Engineer: A glutamine on one helix of our target, bacterial holo-[acyl-carrier-protein] synthase, is surrounded by several residues of the starting nanobody.

The target sequence: MIDIRRIEKTLARHGERFTNRCFTEVERARSDRRAARAASYAKRFAAKEACSKALGTGLSHGVFWRDMGVVNLPGGKPTMQLSGGAATRLQQMTPAGMVCAIHLTITDDYPMAQAFVIIEALARS

The starting nanobody: QGQLVESGGGLVQPGGSLRLSCADAGSTFGVYLTAWYRQAPGKERELVARIDSDGITKYADFVKGRFTISRDNAKSTLYLQMNSLKPEDTAMYYCARLEQRGTRFYTYWGQGTRVTVSA

Analyst: That is target Gln91. The binder's framework meets its helix, while the CDR3 loop pairs, backbone to backbone, with target Cys100 and Ile102 on a nearby strand. All structures and binding changes here are computed, not measured.

Engineer: What would you expect from p.Thr107Ala in the binder's CDR3?

Analyst: Expect roughly unchanged binding, so the parent, our best design so far, stays. Alanine trades packing against target Gln91 for Thr94 and keeps the backbone hydrogen bond to target Arg124. Threonine's side chain seems dispensable.

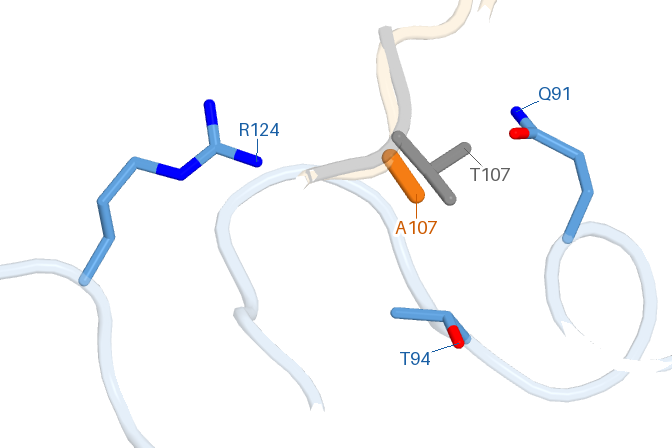
Mutation p.Thr107Ala, old side chain gray and new orange, with target Gln91, Thr94 and Arg124 in blue. In every panel, a dashed line is a polar contact in that particular model; a bond that most other predictions lack is treated as absent in the text.

Engineer: Does p.Gln100Asn, also in CDR3, cost us anything?

Analyst: Yes, a great deal of predicted binding. Glutamine hydrogen-bonds to the backbone of target Met80 and Leu82. Asparagine, one carbon shorter, probably cannot reach, though the mutant cannot be placed reliably.

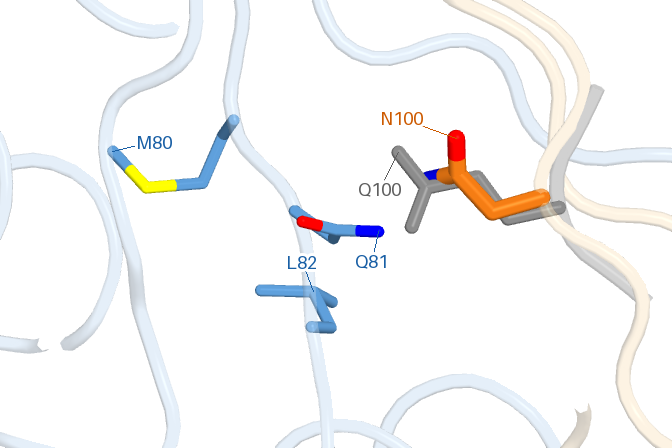
Mutation p.Gln100Asn with target Met80, Gln81 and Leu82.

Engineer: Does the CDR3 mutant p.Phe105Gly bind more or less avidly than the parent?

Analyst: Far less avidly, by prediction, and with no dependable binding position. Phenylalanine rests against target Leu82, Leu90 and Ile102. Glycine presumably leaves that hydrophobic patch uncovered and loosens the loop.

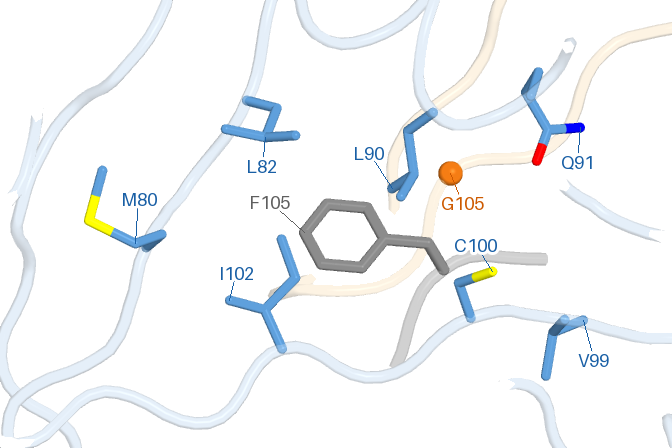
Mutation p.Phe105Gly with target Leu82, Leu90 and Ile102.

Engineer: Verdict on p.Arg104Pro, next door?

Analyst: Predicted to be highly detrimental, leaving the complex uncertain. Arginine only grazes target Val99, Cys100, Ala101 and Leu122, so the likelier problem is proline's rigid backbone distorting the stretch that pairs with the target strand.

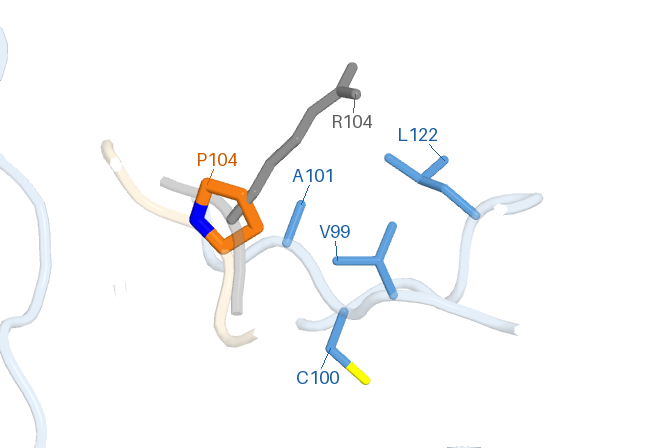
Mutation p.Arg104Pro, overlaid on the parent's pose, with target Val99, Cys100, Ala101 and Leu122.

Engineer: What should we expect from p.Asp52His + p.Gly102Met + p.Phe105Val?

Analyst: Expect weaker binding. In CDR2, either residue at 52 merely brushes the target. In CDR3, Met102 gains packing against target Leu73 and Pro74, while Val105 loses target Leu82. Packing on target Thr88 also thins. No single mutation can be blamed.

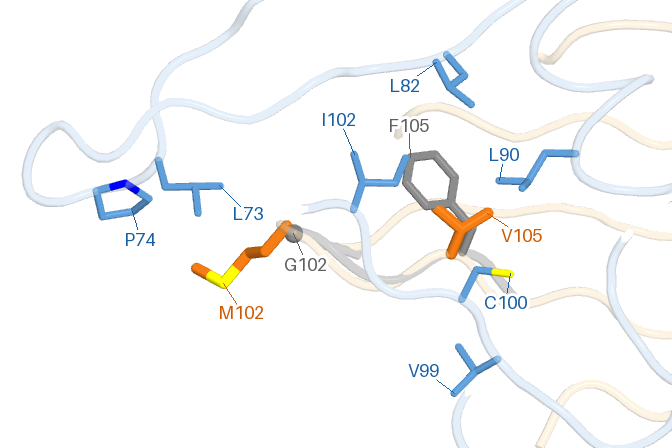
Mutations p.Gly102Met + p.Phe105Val with target Leu73, Pro74, Leu82, Leu90 and Ile102.

Engineer: Is there a cost to p.Phe105Arg?

Analyst: Yes, a large predicted loss, with no trustworthy docked arrangement. The target's hydrophobic patch probably cannot accommodate a charge in place of the ring.

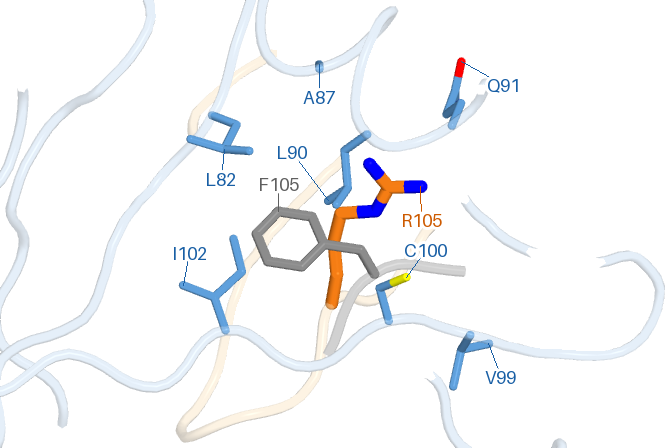
Mutation p.Phe105Arg with target Leu82, Leu90 and Ile102.

Engineer: Is binding tighter or looser with p.Thr107Leu?

Analyst: Much looser, as modelled. Threonine lies against target Gln91, where the bulkier leucine may not fit, but the mutant's placement is too uncertain to confirm that.

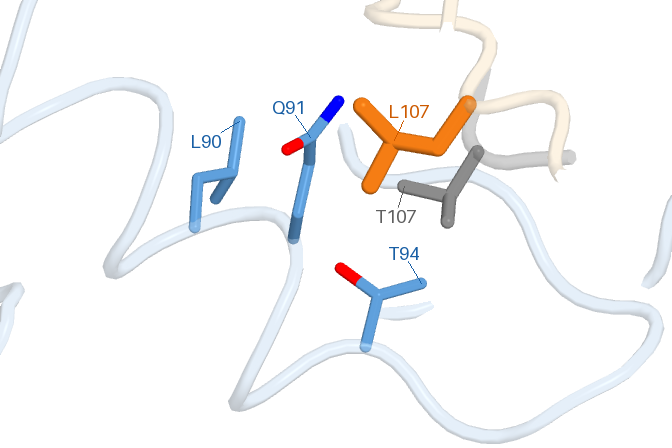
Mutation p.Thr107Leu with target Leu90, Gln91 and Thr94.

Engineer: Verdict on p.Lys58Tyr, in CDR2?

Analyst: Beneficial, by prediction, and this mutant becomes the parent. Neither lysine nor tyrosine touches the target consistently, so the contacts do not explain the gain.

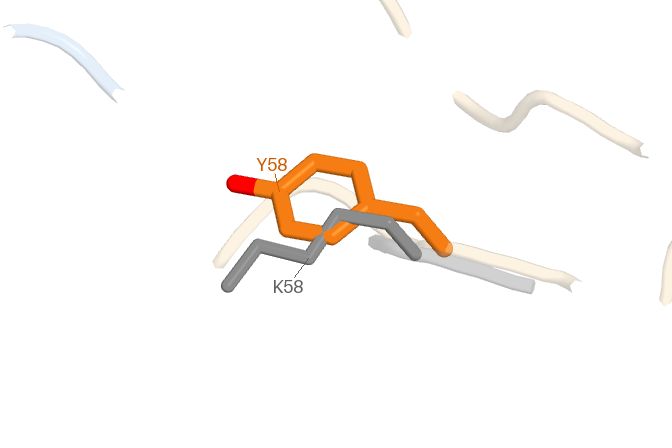
Mutation p.Lys58Tyr, with no target residue near enough to draw.

Engineer: What would p.Phe105Val alone do to this parent?

Analyst: Expect similar binding, so the parent stays. Valine gives up target Leu82 but retains Leu90, Ile102 and the backbone bond to Cys100. A smaller hydrophobic residue apparently suffices, suggesting that the earlier triple mutant suffers from its other mutations or their combination.

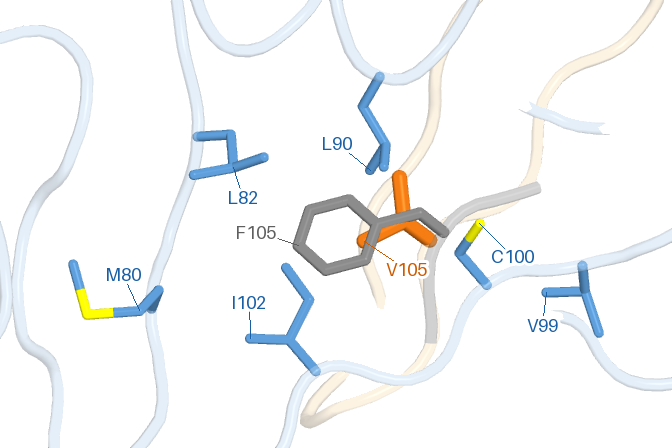
Mutation p.Phe105Val with target Leu82, Leu90, Cys100 and Ile102.

Engineer: Do we lose anything with p.Phe105Ile?

Analyst: No, predicted binding holds, though without a gain to carry forward. Isoleucine covers target Leu82, Leu90 and Ile102 as phenylalanine does, so aromaticity seems unnecessary.

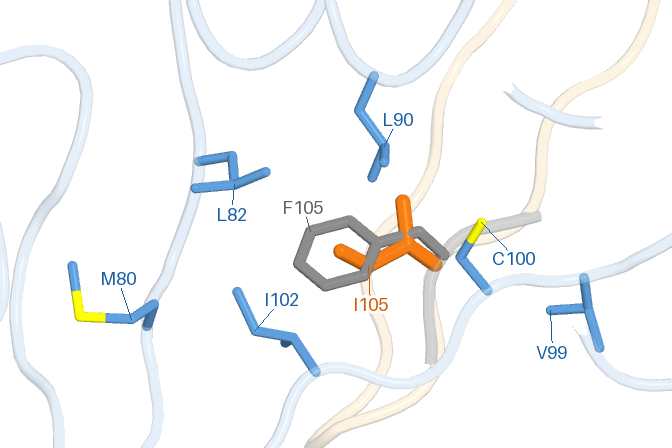
Mutation p.Phe105Ile with target Leu82, Leu90 and Ile102.

Engineer: Does p.Gln100Val + p.Arg104Gln + p.Tyr106Trp bind more or less avidly?

Analyst: Less avidly, as computed. Binder Val100 loses the hydrogen bonds to target Met80 and Leu82, and position 104 stays peripheral. Binder Trp106 keeps target Val99 and adds Arg124. The lost bonds are a plausible cause, but this mutant does not isolate them.

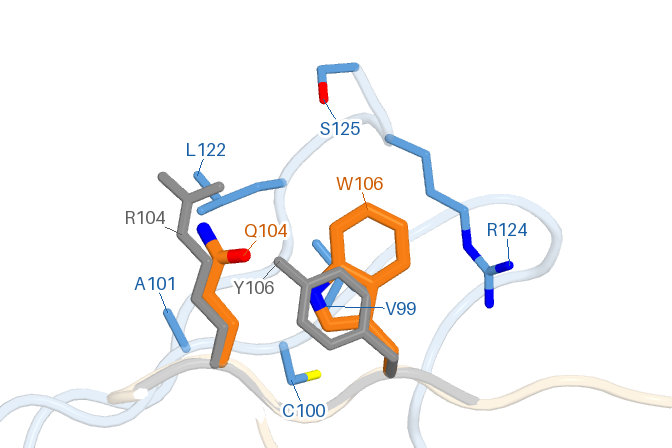
Mutations p.Arg104Gln + p.Tyr106Trp with target Val99, Leu122 and Arg124.

Engineer: Verdict on p.Ala96Gln + p.Gln100Asn + p.Gly102Tyr, all in CDR3?

Analyst: Strongly detrimental in the prediction. Binder Gln96 gains a hydrogen bond to target Gln91, and binder Tyr102 meets target Leu73. However, binder Asn100 loses both bonds to the target backbone, and framework Tyr37 loses packing on the helix. Since p.Gln100Asn alone fares so poorly, it is the leading suspect.

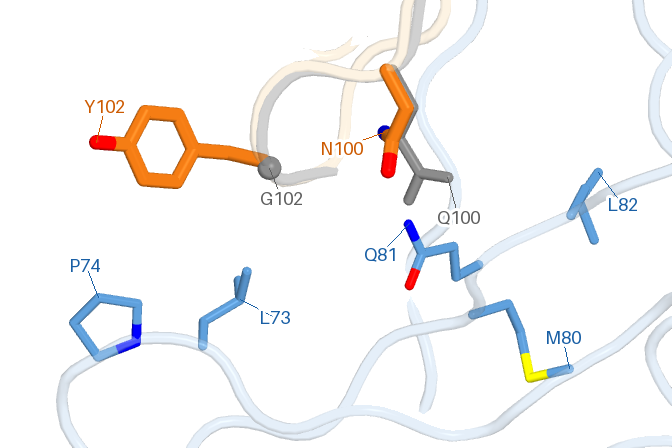
Mutations p.Gln100Asn + p.Gly102Tyr with target Leu73, Met80, Gln81 and Leu82.

Engineer: What do you expect of p.Thr107Val?

Analyst: Expect weaker binding. Valine keeps target Gln91 and Arg124 and adds Thr94, so lost contacts are not the explanation. With alanine tolerated and leucine disfavored, I infer that this position dislikes added hydrophobic bulk, even a methyl replacing a hydroxyl.

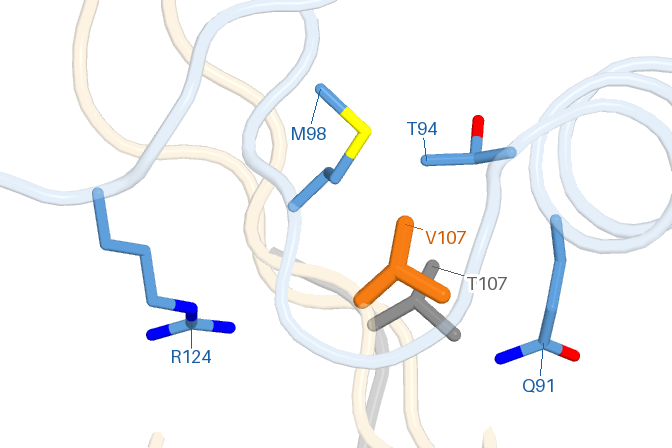
Mutation p.Thr107Val with target Gln91, Thr94 and Arg124.

Engineer: Does p.Tyr32Asp + p.Ala96Ser + p.Thr103Ala cost any binding?

Analyst: No, it gains predicted binding, and all three mutations enter the parent. Binder Ser96 hydrogen-bonds to target Gln91, which alanine hardly reaches. CDR1 position 32 has no lasting contact either way, and binder Ala103 preserves the backbone pairing with target Ile102. The new bond may help, but the credit belongs to the set.

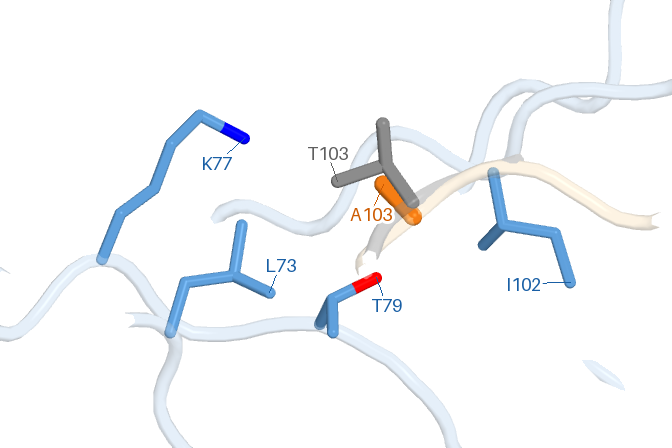
Mutation p.Thr103Ala with target Leu73, Lys77, Thr79 and Ile102.

Engineer: Is the CDR3 mutant p.Tyr106Asp a stronger or weaker binder?

Analyst: Weaker, by prediction. Both residues touch target Val99, but a carboxylate probably suits that nonpolar neighbor less than a ring does. Binder Tyr37 and Arg97 also lose contacts with target Gln91.

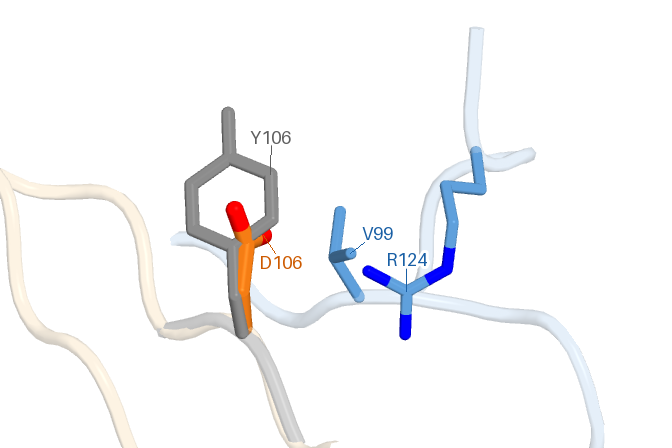
Mutation p.Tyr106Asp with target Val99 and Arg124.

Engineer: Verdict on p.Phe105Leu?

Analyst: Neutral, as modelled, so phenylalanine stays. Leucine stops packing against target Cys100 but keeps the backbone bond to it and still covers target Leu82, Leu90 and Ile102. Again, hydrophobicity seems to matter more than shape.

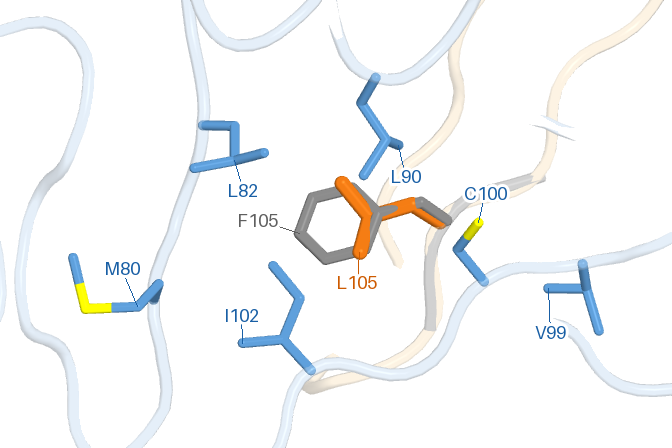
Mutation p.Phe105Leu with target Leu82, Leu90, Cys100 and Ile102.

Engineer: What would you expect from p.Leu98Ser, in CDR3?

Analyst: Expect stronger binding, and the mutation is kept. Leucine leans on target Ala87, whereas serine hydrogen-bonds to target Gln91. Binder Leu33 now meets both of those residues, and binder Arg50 hydrogen-bonds to target Thr88. The smaller, polar side chain may let the helix settle better, outweighing lost hydrogen bonds from binder Asp52 and Arg97 and lost packing of Phe105 on target Leu82.

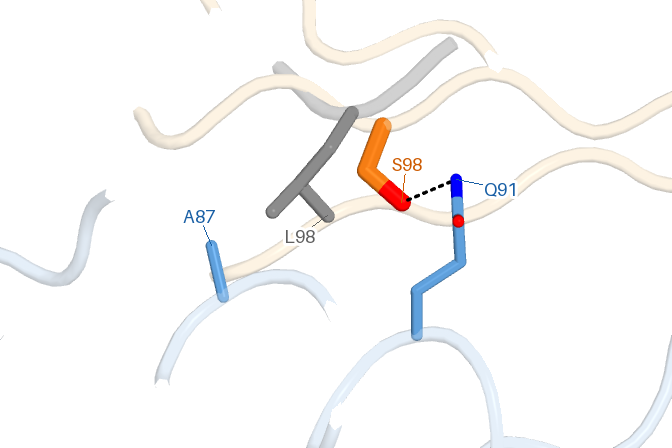
Mutation p.Leu98Ser with target Ala87 and Gln91.

Engineer: Which design is best overall?

Analyst: The one carrying p.Tyr32Asp + p.Lys58Tyr + p.Ala96Ser + p.Leu98Ser + p.Thr103Ala. It is predicted to bind far better than the start, with a confidently modelled interface.

Its sequence: QGQLVESGGGLVQPGGSLRLSCADAGSTFGVDLTAWYRQAPGKERELVARIDSDGITYYADFVKGRFTISRDNAKSTLYLQMNSLKPEDTAMYYCSRSEQRGARFYTYWGQGTRVTVSA

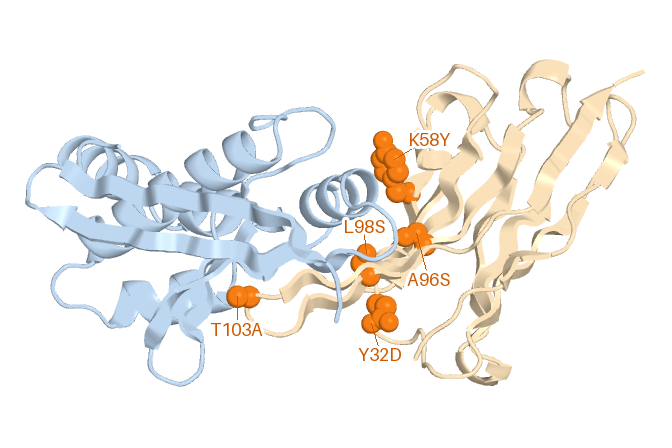
The final complex, target pale blue and binder pale orange, with side chains that differ from the start as orange spheres.

Engineer: What does this target want from a binder?

Analyst: The predictions favor small hydrogen-bonding partners for target Gln91: serine at binder position 98 and, less certainly, at 96. Binder Leu33, Tyr37 and Arg50 hold the same helix. Binder Tyr58 is favored too, for no visible reason.

In CDR3, they favor Gln100 reaching the target backbone, residues 103 and 105 pairing with the target strand, and a hydrophobic side chain at 105, whether phenylalanine, valine, isoleucine or leucine. Tyrosine suits 106, and threonine or alanine suits 107. They argue against a shorter side chain at 100, proline at 104, glycine or arginine at 105, aspartate at 106, and valine or leucine at 107.